Student: What about the tryptophan near the end of this target's chain, right beside a tyrosine? The protein is 6-phospho-alpha-glucosidase from Escherichia coli, and the design is a 93-residue minibinder.

Target sequence: MLIVPNNGAIHNFDDEAMVKIPCLVGHNGPEPLVVGDIPQFQKGLMSQQVAVEKLVVDAWEQRSYQHLWQAITLSKTVPSASVAKAILDELLEANKAYWPELR

Starting binder: GRREEFFDKMLESLKEIEDEIDDDDRDELKTSLERVADTDDDDEFRARMEVGFYLMVIAVILLKNPKDNGDKKIDKVKKLKAQFGDKMDIIMQ

Structure prediction before any mutation:
Amino acid sequence: MLIVPNNGAIHNFDDEAMVKIPCLVGHNGPEPLVVGDIPQFQKGLMSQQVAVEKLVVDAWEQRSYQHLWQAITLSKTVPSASVAKAILDELLEANKAYWPELR
Amino acid sequence: GRREEFFDKMLESLKEIEDEIDDDDRDELKTSLERVADTDDDDEFRARMEVGFYLMVIAVILLKNPKDNGDKKIDKVKKLKAQFGDKMDIIMQ
Repeated sequence: MLIVPNNGAIHNFDDEAMVKIPCLVGHNGPEPLVVGDIPQFQKGLMSQQVAVEKLVVDAWEQRSYQHLWQAITLSKTVPSASVAKAILDELLEANKAYWPELR
Repeated sequence: GRREEFFDKMLESLKEIEDEIDDDDRDELKTSLERVADTDDDDEFRARMEVGFYLMVIAVILLKNPKDNGDKKIDKVKKLKAQFGDKMDIIMQ
């Protein structure tokens, strides 16, 4: 199993999303096996993670606290928007050398 | 311990994907994550490590690759997040 762009391996999922799927390794490098459609539960979880990743990049590029807070709230490891805000505010201060000031 | 092993493996994965992360940035990232992940609760540790990942690891990638287009930046973030998830699952077993 290798982490590769989906590129049609999972038919009902974003082709550009990175997925962990079976691959054949030949002279052209990894070639993903066609997986077909995935169940709606797995698709929902994977789509949620893709949205989190896009929101974080958008937050940094647009200097948007709201996008970053949304990304963290949407993450499955954080139980609520209030917890997301508390952790985010602490960690933004700790990492301010790497983040522009957010509005 | 188990959490330090996780930090080391995650940082190793960053080196494999992003050649531009030098030793100073890697050491600063490790120190920052260790400080913010100081908790006895496994659920809080996972939440804080995930937020720390987004704030530190992704920002370093975005800062070190200002010329990458948005899709290329997102691709790098996706690769690292997938490896982060795998490392966290191993540690939390």

Tutor: That is target W99, which with Y98 and W60 forms an aromatic patch. Binder helix 3 runs past it and along a hydrophobic surface around target I87 and L91. Helix 2 meets target N95 and Y98, while helix 4 faces M18 and the charged stretch from E53 to E61. Every structure and binding effect here is predicted from modelled interfaces, and none is measured.

Student: Taking the start as the current lead, does the binder mutation pair K79E/K81A make it bind better?

Tutor: No, it is predicted to bind worse. On helix 4, K81 lies against target E53, while K79 has no stable partner. Removing positive charge near that glutamate may hurt, but the variant has no reliable pose to inspect.

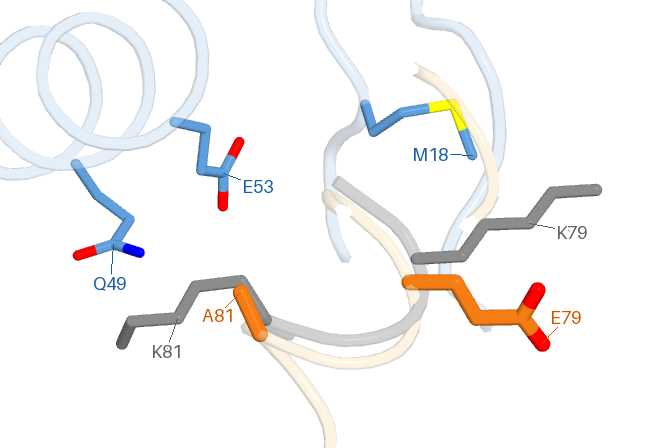
K79E/K81A near target M18, Q49 and E53, with old side chains gray, new ones orange and target residues blue. Here and below, any dashes link polar atoms that lie close in one sampled model; the text counts only contacts that most of the models share.

Student: What is the expected outcome of D75Q/V77L?

Tutor: Probably improved binding, and this becomes the current lead. On helix 4, D75 only grazes target M18, whereas Q75 rests against target I3 and hydrogen bonds to its backbone. L77 keeps valine's contact with target E53 and adds V56. Longer reach plausibly helps at both positions, although hydrogen bonds to target Q49, Y98 and W99 disappear.

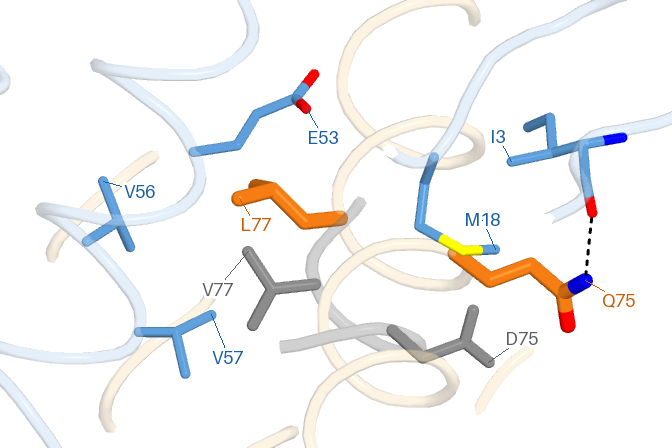
D75Q/V77L beside target I3, M18, E53, V56 and V57.

Student: Should S32N/R48K go into affinity maturation?

Tutor: Optional; predicted binding seems unaffected, so the lead stays. On helix 2, N32 hydrogen bonds to target N95 as serine does. On helix 3, K48 preserves arginine's contact with target I87 and its salt bridge to E90.

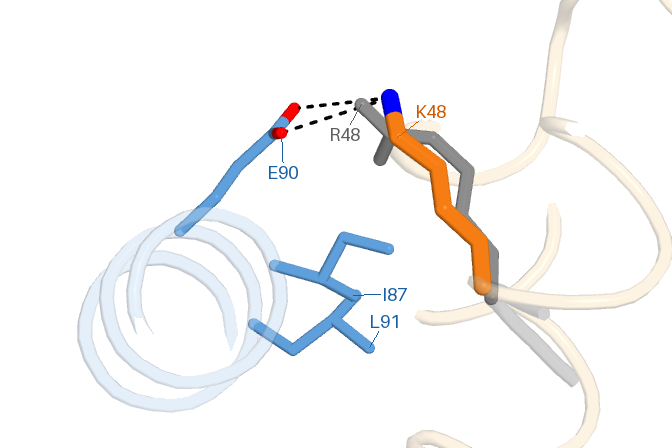
R48K beside target I87, E90 and L91.

Student: Does R35M/R48A improve recognition of the target?

Tutor: No, predicted recognition worsens sharply, with no trustworthy pose. Methionine cannot replace the hydrogen bond from R35, on helix 2, to target A94's backbone, and alanine cannot form R48's salt bridge to target E90. Either loss could matter.

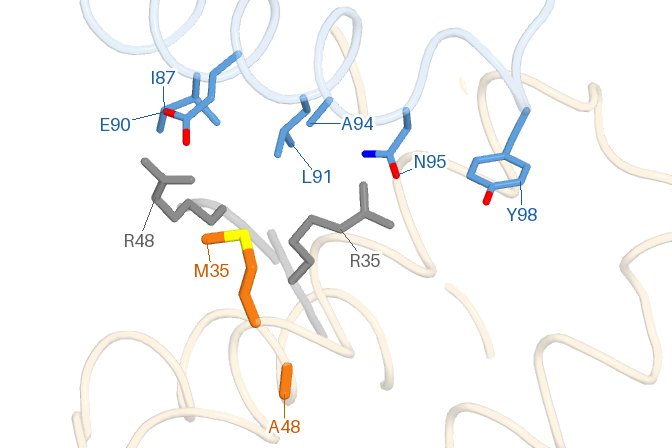
R35M/R48A laid onto the lead's pose, near target E90, A94 and N95.

Student: Quick question: does L29F/Y54V bind better?

Tutor: No, far worse in the prediction, and its placement is uncertain. Binder L29 just brushes target W99, while Y54 on helix 3 covers target V52 and V56. Valine may leave a gap there, or phenylalanine may crowd position 29.

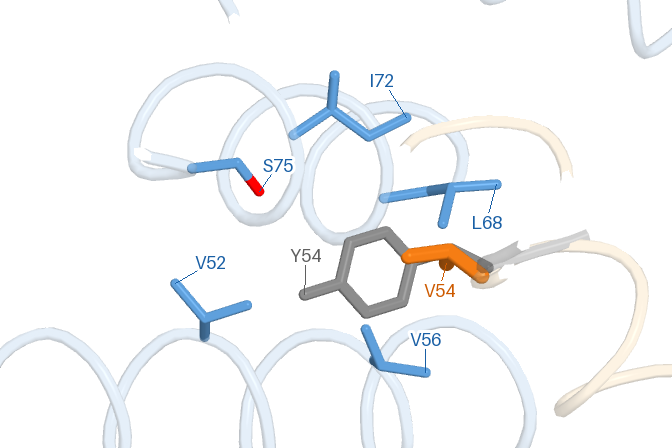
Y54V near target V52, V56 and I72.

Student: What should we expect from A47I/I74V?

Tutor: Probably unchanged binding, so neither is kept. On helix 3, I47 settles against target T77, P79 and I87, where alanine makes only slight contact. On helix 4, the smaller V74 retains target M18 and E53 but loses V57. Gain and loss may cancel.

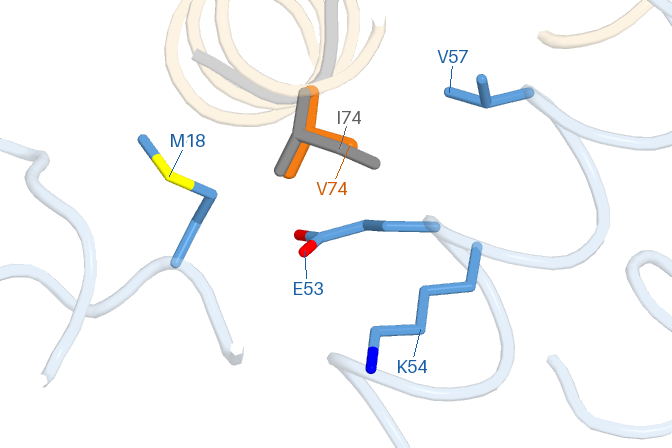
I74V beside target M18, E53 and V57.

Student: Is Y54V/I74M worth taking into maturation?

Tutor: No; it seems to undermine predicted binding severely, leaving no dependable pose. It removes the ring over target V52 and V56 and puts a flexible chain where I74 meets target M18, E53 and V57. Y54V now features in two large drops, making it a suspect, though it never appears alone.

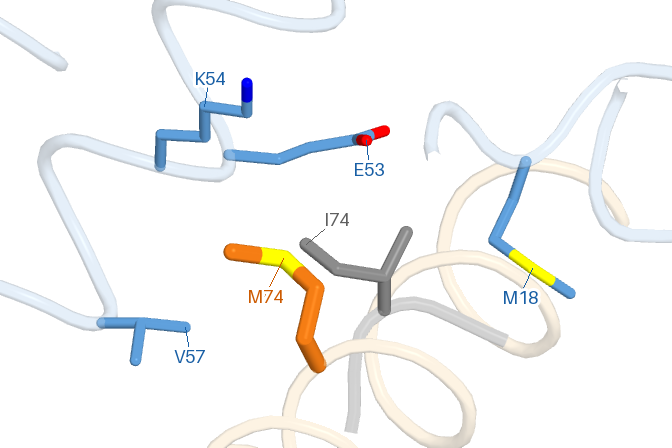
I74M near target M18, E53 and V57.

Student: Does R46L/Y54F/L62R/K78Y give better recognition?

Tutor: No, modelled recognition is far worse. Binder R46 hardly reaches target T77, and F54 keeps a ring. But L62R puts a charge where leucine meets target W60, and K78Y gives up a salt bridge to target E53. Without a credible pose, I can't apportion blame.

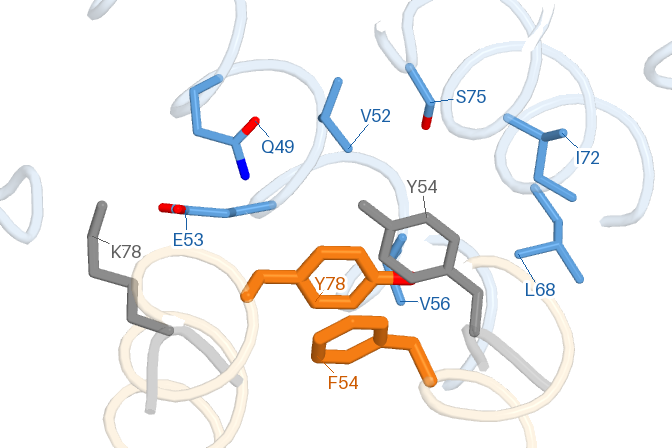
Y54F and K78Y near target V52, E53 and V56.

Student: Does R46H/A47G make binding stronger?

Tutor: No, it is computed to be much weaker, with no settled pose. Both helix 3 residues only skim the target around T77, so their contacts explain little. Glycine might destabilize the helix.

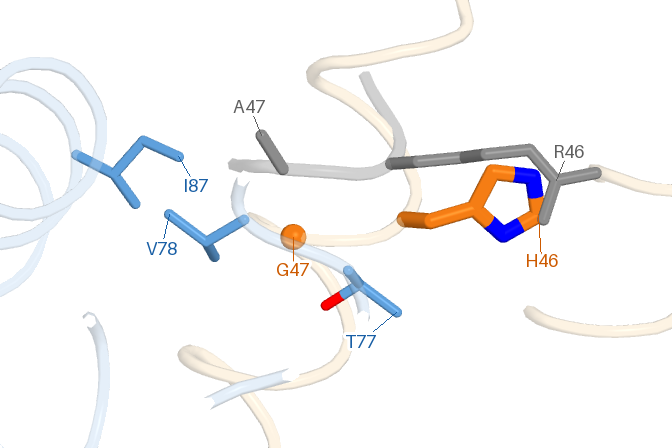
R46H/A47G near target T77, V78 and I87.

Student: What is the likely outcome of R35L/K79R?

Tutor: Predicted binding probably stays the same, and so does the lead. L35 loses the hydrogen bond to target A94, while R79, like lysine, only grazes target I3. That bond looks dispensable, which points toward R48A as the earlier problem, although leucine is not methionine.

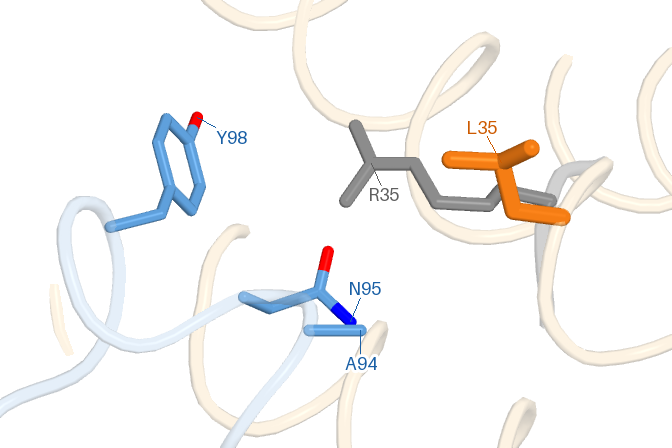
R35L near target A94, N95 and Y98.

Student: Should L77Y/K78L be included?

Tutor: No; it seems to weaken modelled binding. Y77 stays against target E53 but loses V56. L78 still meets target M18 and E53, without lysine's salt bridge or its contact with I3. This spot may prefer a leucine at 77 and a polar partner for the glutamate.

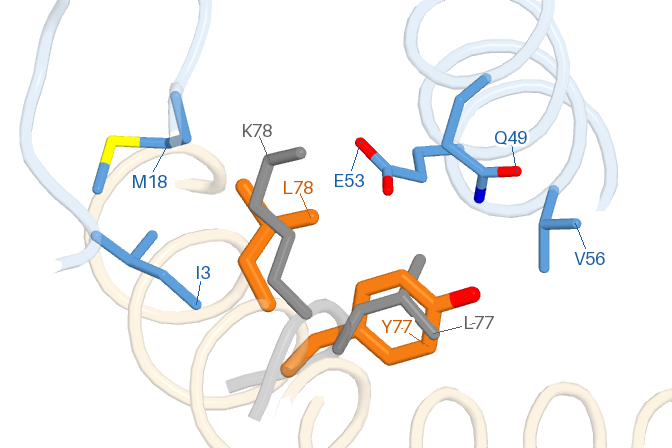
L77Y/K78L beside target I3, M18, E53 and V56.

Student: Is recognition any better with L63F/K79G?

Tutor: No, it is predicted to be much poorer, and the pose is unresolved. L63 on helix 3 leans on target W60, where phenylalanine could be too bulky. K79 contributes little contact, but glycine could loosen helix 4.

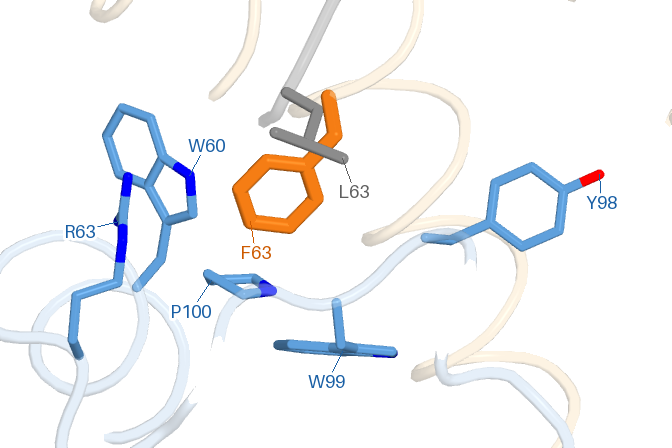
L63F near target W60, Y98 and W99.

Student: Does A47I/G70R bind the target better?

Tutor: Yes, predicted binding goes up, making this the current lead. I47 turns alanine's faint contacts into packing against target T77, V78, P79 and I87. On helix 4, glycine has no steady partner, but R70 lies across target V57 and forms salt bridges with D58 and E61. Since A47I/I74V is neutral, I suspect the charge pairing, though neither mutation is isolated.

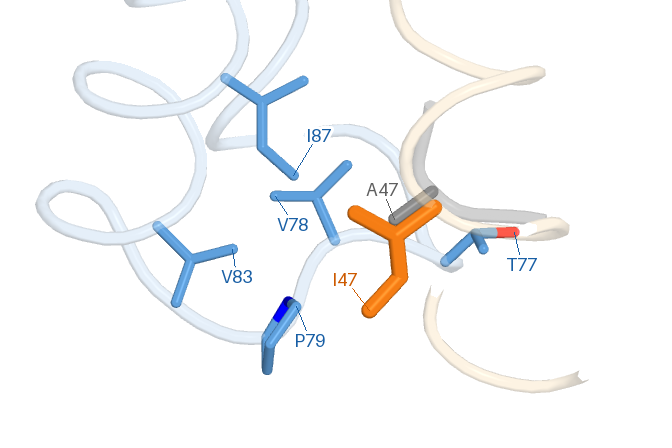
A47I beside target T77, V78, P79 and I87.

Student: What outcome is expected for R48K/V51H/D71K/K78Q?

Tutor: Probably improved binding; all four enter the current lead. K48 keeps the salt bridge to target E90. On helix 3, H51 gives up valine's contacts with target I87, L88 and L91, retains I72 and hydrogen bonds to S75. Position 71 moves from target M18 to E16, an acid that should suit lysine better than aspartate. Q78 trades a salt bridge for hydrogen bonds to target E53 and the M18 backbone. The whole pose shifts, so credit belongs to the set.

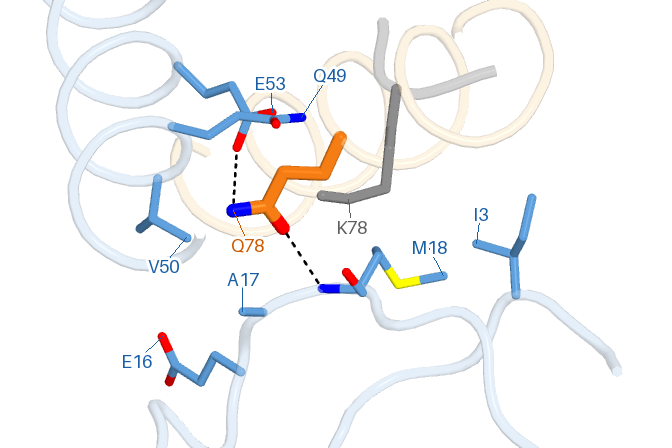
K78Q beside target A17, M18 and E53.

Student: Would you carry S32N/E44R/Q75F/K81E into maturation?

Tutor: No; it seems to damage predicted binding badly. N32 switches from target A94 to N95 and Y98. R44 escapes glutamate's like charge with target E90 and touches V83. However, F75 loses glutamine's backbone hydrogen bond, now to target E16, and E81, despite bonding to target Q49, sets a negative charge beside E53. Those last two mutations are plausible causes.

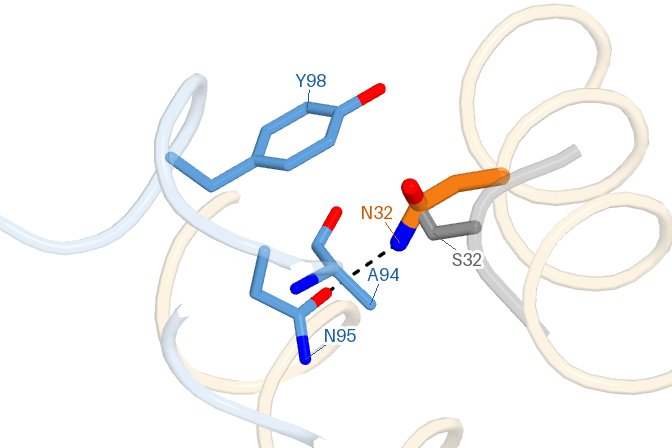
S32N beside target A94, N95 and Y98.

Student: Does L55M/K73I confer improved recognition?

Tutor: No, computed recognition falls steeply. On helix 3, M55 keeps leucine's contacts with target L68, L91 and W99 and adds L92. On helix 4, I73 loses lysine's salt bridge to target E61 and scarcely reaches V57. That looks the likelier cost, even though binder R70 picks up a bridge to E61.

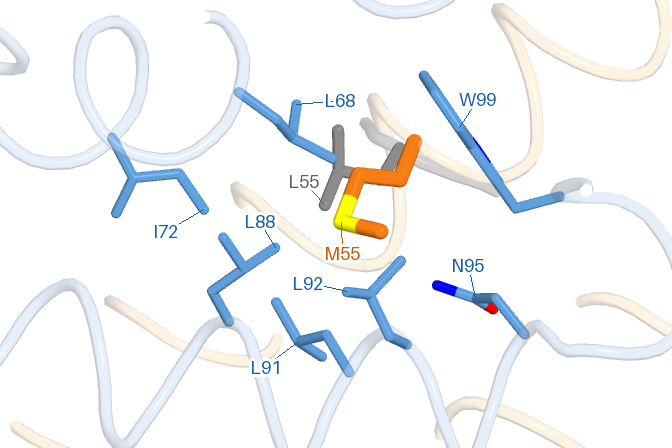
L55M among target L68, L91, L92 and W99.

Student: Does M56A/L63K tighten binding?

Tutor: No, it is predicted to bind worse. Both helix 3 positions lose contact with target Y98. A56 merely brushes target N95, while K63 stays on target W60 and hydrogen bonds to the A97 backbone. That bond apparently can't replace hydrophobic cover of the tyrosine.

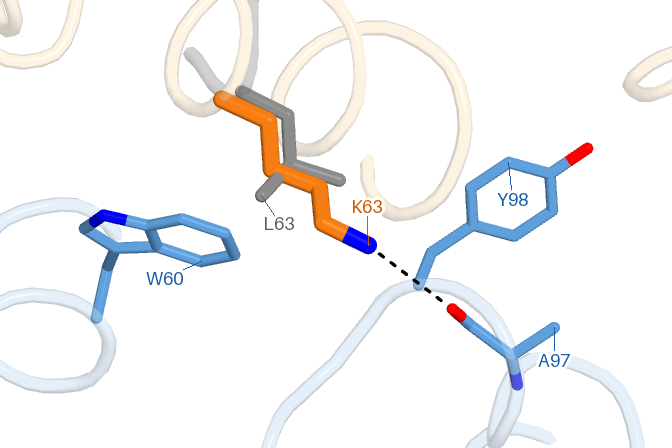
L63K beside target W60, A97 and Y98.

Student: What is expected of K71I/L77H?

Tutor: Probably greatly diminished binding, with no convincing pose. The pair removes the lysine beside target E16 and puts a polar ring where leucine meets target E53 and V56. Either could be a poor match.

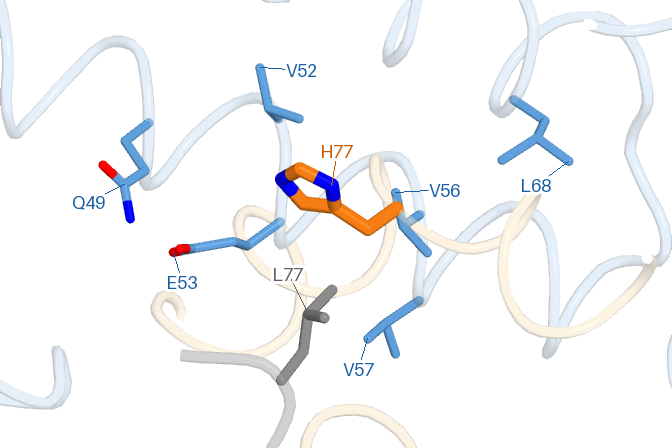
L77H laid onto the lead's pose, near target E53, V56 and V57.

Student: Should A59F/N69T go forward?

Tutor: No; it seems to cut predicted binding drastically. A59 on helix 3 nestles among target W60, Y98 and W99. Phenylalanine reaches target P100 but loses W60, and helix 2 loses its hydrogen bonds to target A94 and Y98, suggesting that the ring wedges things apart. In the binder's loop, T69 gives up only a faint contact with target E61.

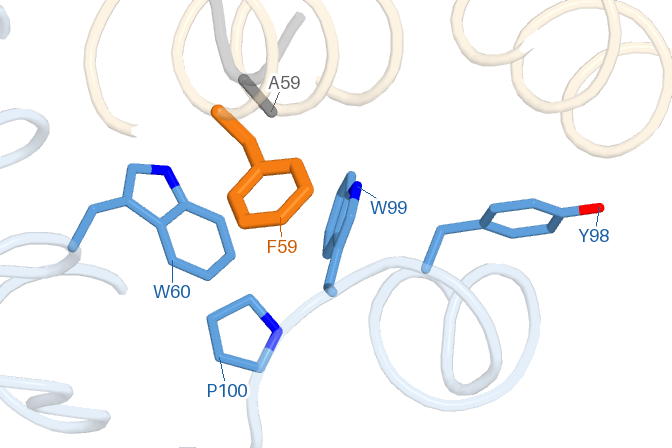
A59F beside target W60, Y98, W99 and P100.

Student: So which design is best overall?

Tutor: The one carrying A47I/R48K/V51H/G70R/D71K/D75Q/V77L/K78Q. It is predicted to bind far better than the start, with a confidently modelled interface.

Final binder: GRREEFFDKMLESLKEIEDEIDDDDRDELKTSLERVADTDDDDEFRIKMEHGFYLMVIAVILLKNPKDNRKKKIQKLQKLKAQFGDKMDIIMQ

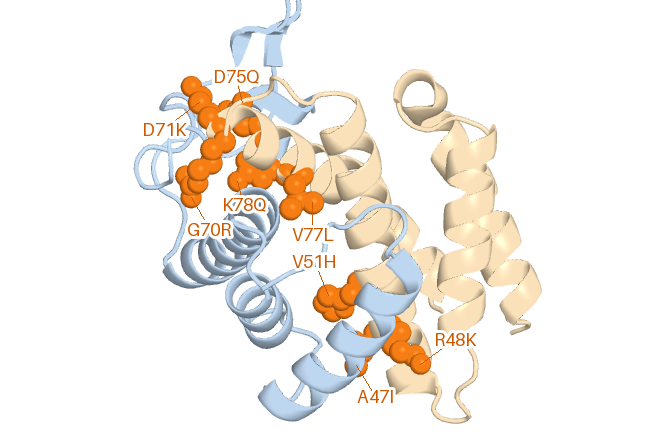
The final complex, with the target pale blue, the binder pale orange and side chains that differ from the start as orange spheres.

Student: What does this target want from a binder?

Tutor: The predictions favor a hydrophobic helix 3, with L55 against target L68, L91 and W99, a small A59 in the aromatic patch, and M56, L62 and L63 covering its rings. Further along, I47 meets target T77 and I87, and H51 bonds to target S75. On helix 2, D25 and S32 hydrogen bond to target Y98 and A94.

They also favor positive side chains facing the target's acids: binder 48 at E90, 70 at D58, 71 at E16, 73 at E61 and 81 at E53. Helix 4 adds glutamines at 75 and 78 to bond with the target's backbone, and leucine at 77 against target V56.

They disfavor variants that strip those charges, place rings at 59, 63 or 77, or put glycine into a helix. Valine at 54 also accompanies large drops, though Y54 is not among the final design's main contacts. Because mutations come in groups, each single-position preference remains an inference.